# Side-chain replacements in an antibody Fv directed at a STAS domain protein

The target was a STAS domain-containing protein from Rheinheimera, possibly represented here by a single domain.

Target sequence: MSVQITPKADFLVVEFGHDLTIFTVRDCYEALKKLTSMTMEKVILDLSAVNDFDSSGVQLVLWVMQHHKDKNFTLTHSENPAVSRVFQLYSLDFTSDAAAI

The binder was an antibody Fv with a heavy and a light chain.

Starting sequences: VH: QVQLVQSGAEVKKPGASVKVSCKASGYTFTDYYISWVRQAPGQGLEWMGVIRTSRSLYYAQKLQGRVTMTTDTSTSTAYMELRSLRSDDTAVYYCARFDDQYADVWGQGTTVTVSS VL: DIQMTQSPSSLSASVGDRVTITCRASEDLFILVSWYQQKPGKAPKLLIYATDNLQTGVPSRFSGSGSGTDFTLTISSLQPEDFATYYCQQIWGSVTFGQGTKLEIK

Computed backbone of the complex, before any changes:
Amino acid sequence: MSVQITPKADFLVVEFGHDLTIFTVRDCYEALKKLTSMTMEKVILDLSAVNDFDSSGVQLVLWVMQHHKDKNFTLTHSENPAVSRVFQLYSLDFTSDAAAI
Amino acid sequence: QVQLVQSGAEVKKPGASVKVSCKASGYTFTDYYISWVRQAPGQGLEWMGVIRTSRSLYYAQKLQGRVTMTTDTSTSTAYMELRSLRSDDTAVYYCARFDDQYADVWGQGTTVTVSS
Amino acid sequence: DIQMTQSPSSLSASVGDRVTITCRASEDLFILVSWYQQKPGKAPKLLIYATDNLQTGVPSRFSGSGSGTDFTLTISSLQPEDFATYYCQQIWGSVTFGQGTKLEIK
Repeated sequence: MSVQITPKADFLVVEFGHDLTIFTVRDCYEALKKLTSMTMEKVILDLSAVNDFDSSGVQLVLWVMQHHKDKNFTLTHSENPAVSRVFQLYSLDFTSDAAAI
Repeated sequence: QVQLVQSGAEVKKPGASVKVSCKASGYTFTDYYISWVRQAPGQGLEWMGVIRTSRSLYYAQKLQGRVTMTTDTSTSTAYMELRSLRSDDTAVYYCARFDDQYADVWGQGTTVTVSS
Repeated sequence: DIQMTQSPSSLSASVGDRVTITCRASEDLFILVSWYQQKPGKAPKLLIYATDNLQTGVPSRFSGSGSGTDFTLTISSLQPEDFATYYCQQIWGSVTFGQGTKLEIK
């Protein structure tokens, strides 16, 4: 399972699977297009389960935030070592729980 | 210190298959991707696919059905097999180590010539 | 798949010139671009990764920039050893190289 979107009372949780890489990013991309039809404004992007992450993953995360400007995104667990190492290579910092767009 | 050494030049007939090897040394083989890139004479670089393990691989759409990429972790060797060869498969075939999706170390190249 | 279109396809310049090579992506998906140099008979060599990061051992006269769909490689003061073909590369679910730019030094 590449990504799961779970509605909560007043926000959406986007849980990424174990791999967010060149091998999985297309499946994630197609699944995340469903956000267009969802009306909730608040969205949590949860990276806690990610064990394998590369530059395709970085590009997907940036794309989903840019493509859905009608939503307020919060990245959680960006300090996850598998993820933070790659973000640092691209000089990206999400540790303040704010999008670095 | 980090090296990728490829197998030697091959001459093949149309319809045959070719299998190129790429032996890695100087790093932990399973920590990095190996990508395969080819270059026809006088042409640009064409990506063929990328592999890390037998379950972590992705082929270029143009080559789906004709290409198989594998690894042998016990020998730190990657393989690329191209089947049903045509004359326009004549090229230099490179393997490259990908450090987060960019190719920081390249093999020396393997010339494959497809002619009757 | 995202196509990368390089321009110009070839150019001639003098030692000391500033040279700019561009690469345009077919879609704006927050593409990160890498640049490679290839000399005749040799494997490509990585110059720039993730749009603007200089690879270790690459001279500082090389730089990268860009965002969205437009990306550039700049050589601030061209040297004789910079005669080569240059390729951009993107990674978004697949890998695509630009067609290449042949740089000839007069």

The site combined helical residues, including Arg26, Tyr29, Ser55, Gln59, Trp63 and Tyr90, with loop residues such as Ile22, Phe23, Asp52 and Asp54. Binder residues are labelled heavy or light, all others belong to the target, and numbering is sequential along each chain. Every structure and binding outcome described here was computed rather than measured. Each step was compared with the parent sequence, the best design up to that point.

## Heavy Y102L

Heavy Tyr102, in CDR-H3, only grazed target Tyr90. Relative to the parent sequence, Y102L did not alter the predicted association and was not kept. Leucine made no stable contact, suggesting that the ring had contributed little.

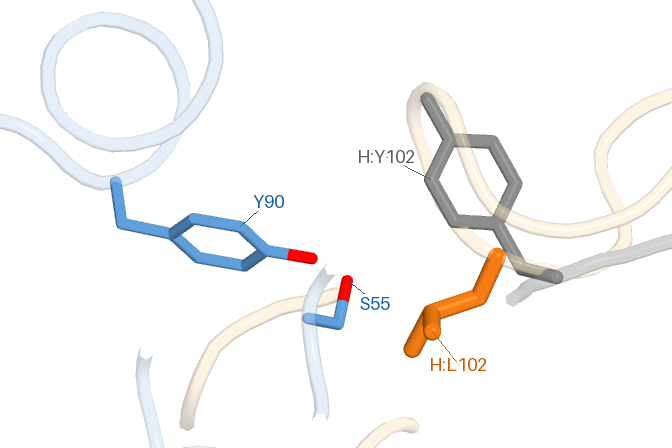
Heavy Y102L is shown with Ser55 and Tyr90, with the old side chain gray, the new one orange and target residues blue. Throughout, dashed lines are the polar contacts of just the one model drawn; a bond that most other predictions lack is treated as absent in the text.

## Heavy Y33I and R52F

Heavy Tyr33 (CDR-H1) lay against Phe23 and hydrogen-bonded to Asp54, while heavy Arg52 (CDR-H2) formed a salt bridge with target Asp52. With Y33I and R52F present, the predicted hold loosened greatly, and both were discarded. No reliable binding mode emerged. Two aspartates had probably lost their polar partners, although the replacements could not be judged separately.

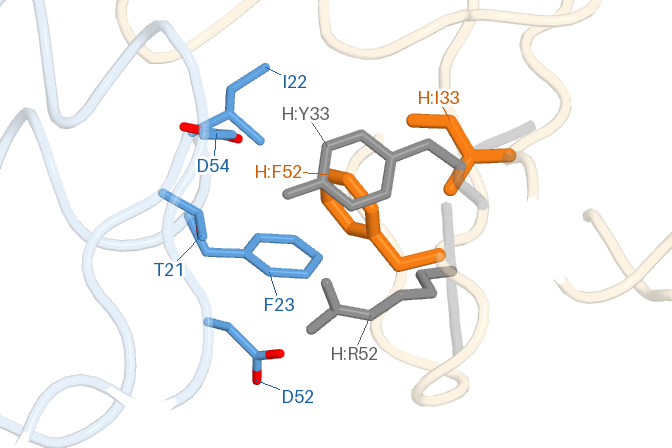
Heavy Y33I and R52F are shown with Phe23, Asp52 and Asp54.

## Heavy S56N and light S94T

Heavy Ser56 (CDR-H2) rested on Phe23, and light Ser94 (CDR-L3) brushed Ile22 and Arg26. Carrying S56N and S94T, the binder was predicted to attach about as firmly, so the parent sequence stood. Asparagine still met Phe23 and threonine skimmed Arg26. These small polar side chains appeared tolerated, although light Asp1 lost its salt bridge to Arg26.

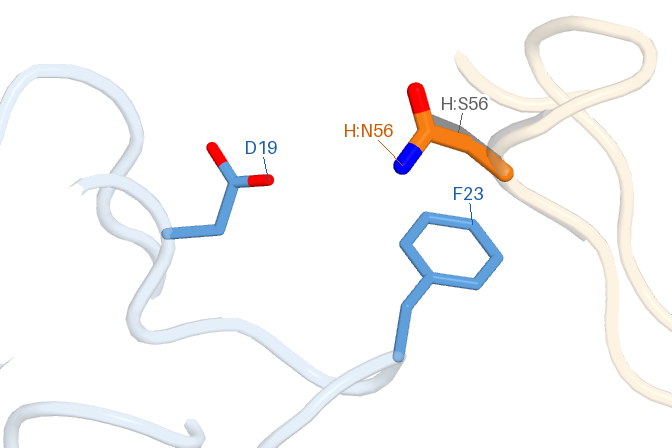
Heavy S56N is shown with Asp19 and Phe23.

## Heavy L57T and D100E

Heavy Leu57 (CDR-H2) scarcely reached Phe23. Heavy Asp100 (CDR-H3) touched Asp54, Ser55 and Leu89, and hydrogen-bonded to Tyr90 and the Ser55 backbone. The computed verdict on L57T with D100E was improved binding, and both were carried forward. Threonine remained peripheral, while glutamate touched Leu89 and bonded to Ser55 through its own backbone. The longer side chain may have eased repulsion from Asp54, but neither replacement was tested alone.

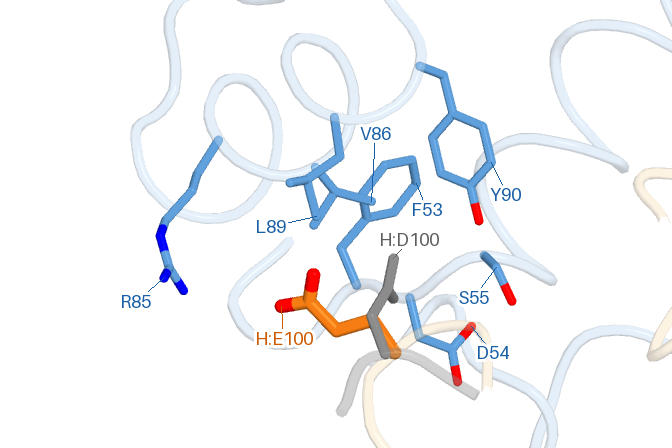
Heavy D100E is shown with Asp54, Ser55, Arg85, Leu89 and Tyr90.

## Heavy Y58N

Heavy Tyr58, in CDR-H2, lay against Phe23 and Arg26. Y58N left predicted affinity about as it was and was not retained at this step. Asparagine hydrogen-bonded to Arg26 and the Ile22 backbone, apparently compensating for the lost ring.

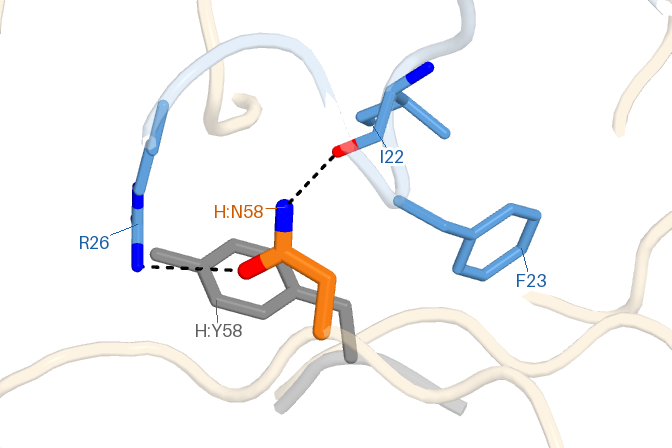
Heavy Y58N is shown with Ile22, Phe23 and Arg26.

## Heavy Y58W and light W92Y

Heavy Tyr58 still met Phe23 and Arg26, while light Trp92 (CDR-L3) nestled against Tyr29, Gln59, Leu60 and Trp63. Once Y58W and W92Y were introduced, the binder was predicted to bind far more loosely, and the pair was dropped. The complex could not be modelled with confidence. Crowding at heavy 58, poorer coverage by the smaller ring at light 92, or both could have been responsible.

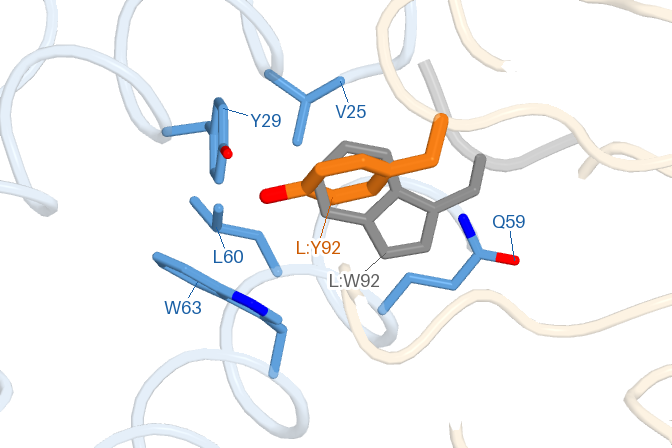
Light W92Y is shown with Tyr29, Gln59, Leu60 and Trp63.

## Light G93L

Light Gly93, in CDR-L3, offered only a backbone hydrogen bond to Arg26. Relative to the parent sequence, G93L strengthened the predicted association and was adopted. Leucine kept that bond and settled against Val25, Arg26 and Tyr29. It probably covered nonpolar helix surface that glycine, lacking a side chain, had left exposed.

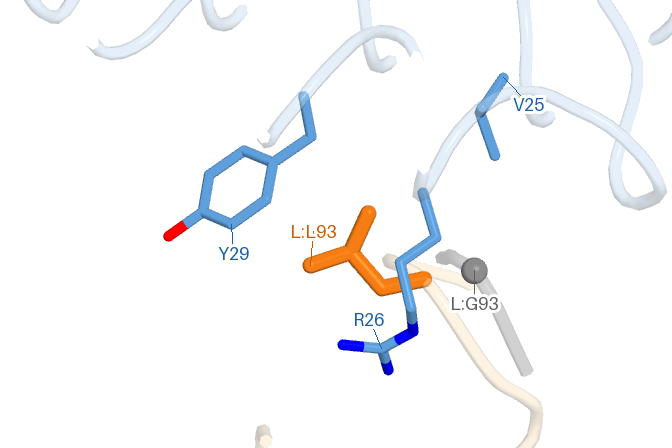
Light G93L is shown with Val25, Arg26 and Tyr29.

## Heavy Y33H and S56I

Heavy Tyr33 now touched Ile22 and Phe23 while bonding to Asp54, and heavy Ser56 adjoined Phe23. With H and I replacements in place as Y33H and S56I, the modelled hold loosened, and neither was kept. Both new residues met Phe23, but histidine reached neither Ile22 nor Asp54. Its shorter reach was a plausible cause, though isoleucine may have contributed.

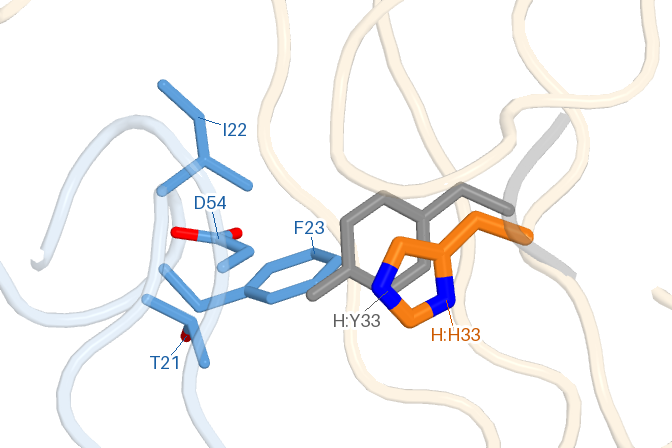
Heavy Y33H is shown with Ile22, Phe23 and Asp54.

## Heavy I34M and Y58N

Heavy Ile34 (CDR-H1) had no lasting target contact, whereas heavy Tyr58 touched Ile22 and Phe23 and hydrogen-bonded to Arg26. Carrying I34M and Y58N, the binder was predicted to attach more firmly, and both entered the parent sequence. Asparagine again bonded to the Ile22 backbone, while methionine stayed off the interface. Since Y58N alone had been neutral, the gain may have depended on methionine adjusting the loop or on the newly present light Leu93.

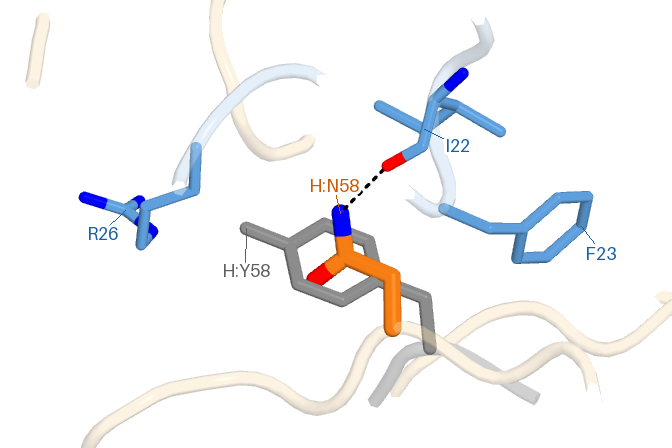
Heavy Y58N is shown with Ile22, Phe23 and Arg26.

## Light L29Y

Light Leu29, in CDR-L1, made glancing contact with Gln59 and Trp63. The computed verdict on L29Y was essentially unchanged binding, so leucine stayed. Tyrosine lay against Trp63 and His67, but this extra contact at the rim seemed to add little.

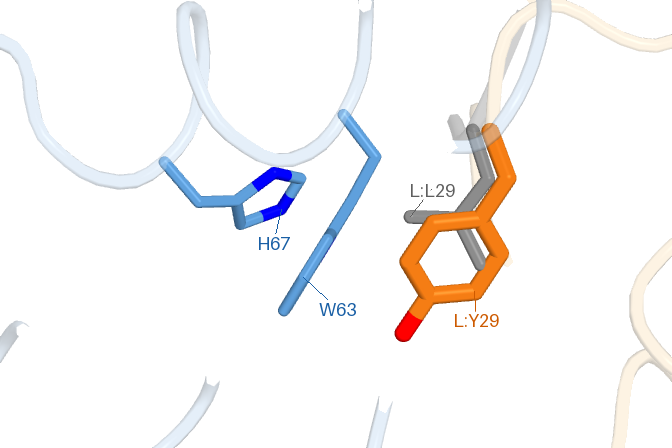
Light L29Y is shown with Trp63 and His67.

## Heavy R52P and light L93I

Heavy Arg52 touched Phe23 and paired with target Asp52, while light Leu93 covered Val25, Arg26 and Tyr29. Together, R52P and L93I sharply weakened predicted affinity and were rejected. Proline kept the Phe23 contact without the salt bridge, and isoleucine missed Val25. The lost charge pair, a constrained CDR-H2 backbone and isoleucine's different branching could each have contributed.

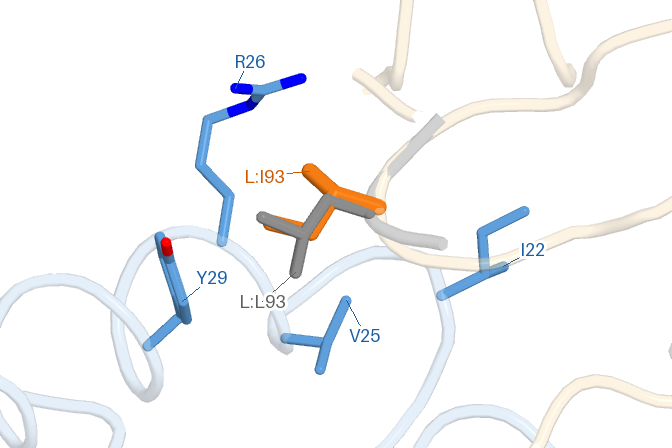
Light L93I is shown with Val25, Arg26 and Tyr29.

## Heavy Y33F and S56L

Heavy Tyr33 still spanned Ile22, Phe23 and Asp54, and heavy Ser56 bordered Phe23. Once Y33F and S56L were made, the binder was predicted to bind more loosely, and the parent sequence stood. Both new residues touched Phe23, but phenylalanine lost Ile22 and had no hydroxyl for Asp54. This again suggested a role for that hydrogen bond, although a bulkier residue at heavy 56 remained an alternative explanation.

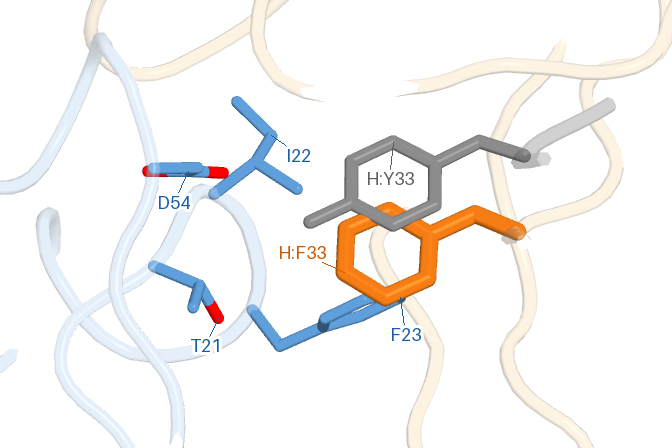
Heavy Y33F is shown with Ile22, Phe23 and Asp54.

## Light T51A

Light Thr51, in CDR-L2, made no persistent target contact. Relative to the parent sequence, T51A strengthened the predicted association and was kept. Alanine made no contact either, but heavy Glu100 gained a salt bridge to Arg85, light Phe30 reached Tyr90, and the light Leu29 backbone bonded to Gln59, while some other contacts lapsed. The effect was presumably indirect, perhaps through resettling of neighbouring loops.

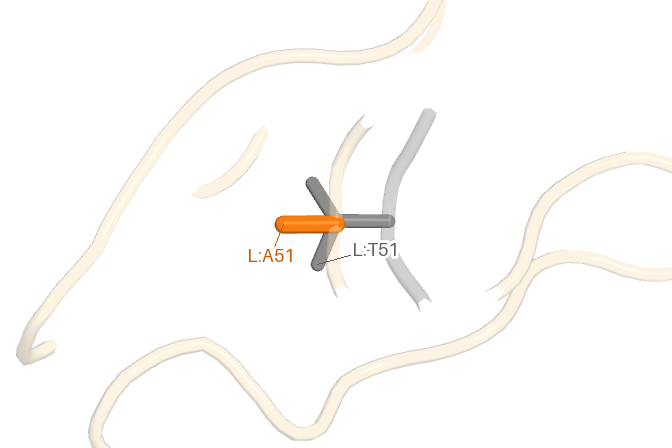
Light T51A is shown with no target residue close enough to be drawn.

## Heavy F98Y and Q101T

In CDR-H3, heavy Phe98 grazed Ile22 and heavy Gln101 hydrogen-bonded to Tyr90. With F98Y and Q101T present, the predicted hold loosened, and both were set aside. The new tyrosine made no stable contact, and threonine bonded to Ser55 and Tyr90. Heavy Glu100, however, lost its hydrogen bonds to Ser55, a rearrangement that may have cost more than it supplied.

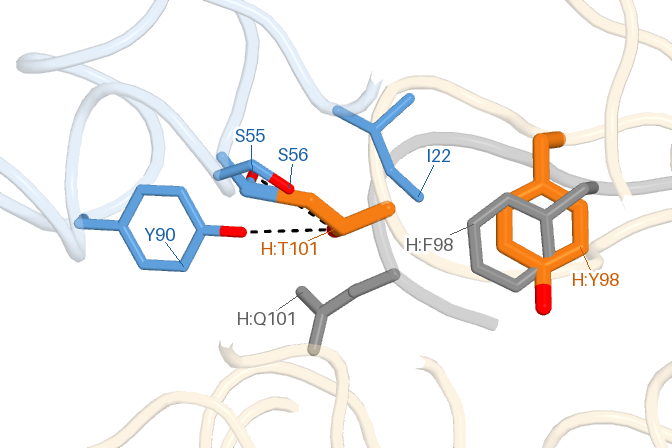
Heavy F98Y and Q101T are shown with Ile22, Ser55 and Tyr90.

## Light W92F

Light Trp92 lay against Tyr29, Gln59, Leu60 and Trp63, with a backbone hydrogen bond to Gln59. Carrying W92F, the binder was predicted to attach less firmly, so tryptophan remained. Phenylalanine touched the same residues, but the backbone bond disappeared, as did those from heavy Glu100 to Ser55. The smaller ring may have seated this parent differently.

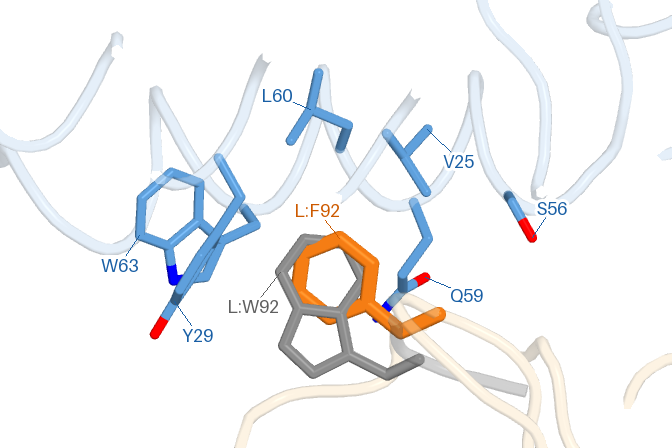
Light W92F is shown with Tyr29, Gln59, Leu60 and Trp63.

## Heavy Q101T and light W92F

Heavy Gln101 bonded to Tyr90, and light Trp92 occupied the patch around Gln59 and Trp63. The computed verdict on Q101T with W92F was roughly unchanged binding, and the parent sequence was retained. Threonine only brushed Ser55 and Tyr90, and phenylalanine lost Leu60, but heavy Glu100 kept its bonds to Ser55. Threonine thus appeared to offset the cost of W92F, though its own contacts did not explain how.

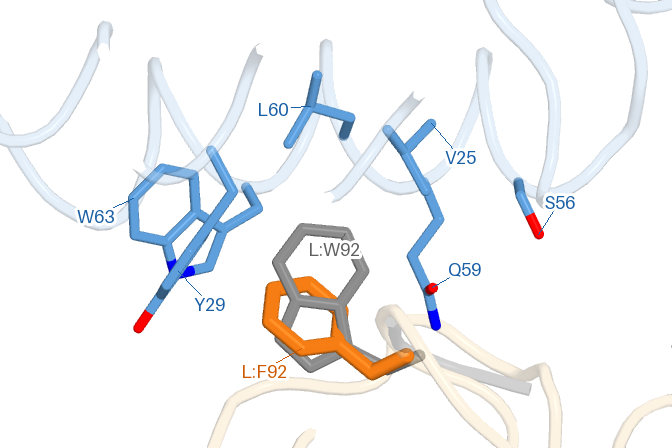
Light W92F is shown with Tyr29, Gln59, Leu60 and Trp63.

## The resulting design and the preferences of the target

The best design carried heavy I34M, L57T, Y58N and D100E with light T51A and G93L. It was predicted to bind far better than the starting Fv, through a confidently modelled interface.

Final sequences: VH: QVQLVQSGAEVKKPGASVKVSCKASGYTFTDYYMSWVRQAPGQGLEWMGVIRTSRSTNYAQKLQGRVTMTTDTSTSTAYMELRSLRSDDTAVYYCARFDEQYADVWGQGTTVTVSS VL: DIQMTQSPSSLSASVGDRVTITCRASEDLFILVSWYQQKPGKAPKLLIYAADNLQTGVPSRFSGSGSGTDFTLTISSLQPEDFATYYCQQIWLSVTFGQGTKLEIK

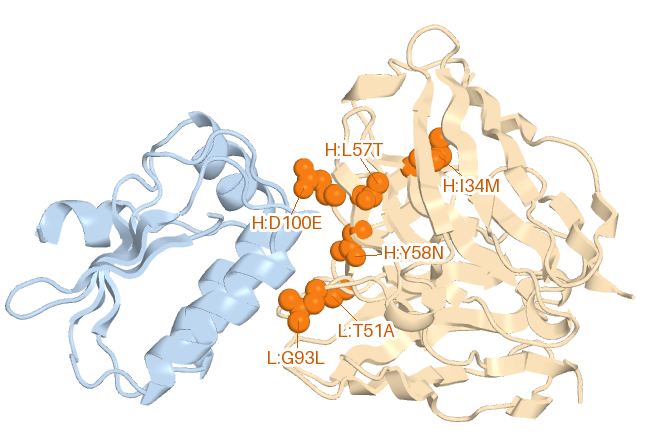
The whole final complex is shown with the target pale blue, the binder pale orange and side chains differing from the start as orange spheres.

On the heavy chain, the predictions favored nonpolar contact with Ile22 and Phe23 combined with polar partners for the nearby aspartates: tyrosine at heavy 33 for Asp54 and arginine at heavy 52 for Asp52. Asparagine at heavy 58 suited the Ile22 backbone, and glutamate at heavy 100 reached Ser55 and Arg85, although both arrived with a second replacement. On the light chain, they favored tryptophan at 92 against Tyr29, Gln59, Leu60 and Trp63, leucine at 93 against Val25, Arg26 and Tyr29, and alanine at 51, away from the interface.

The predictions argued against replacing heavy Tyr33 or Arg52, though these were only ever changed in pairs, and against shrinking light Trp92 without a compensating change. Additional contact alone, as at light 29, did not ensure better predicted binding.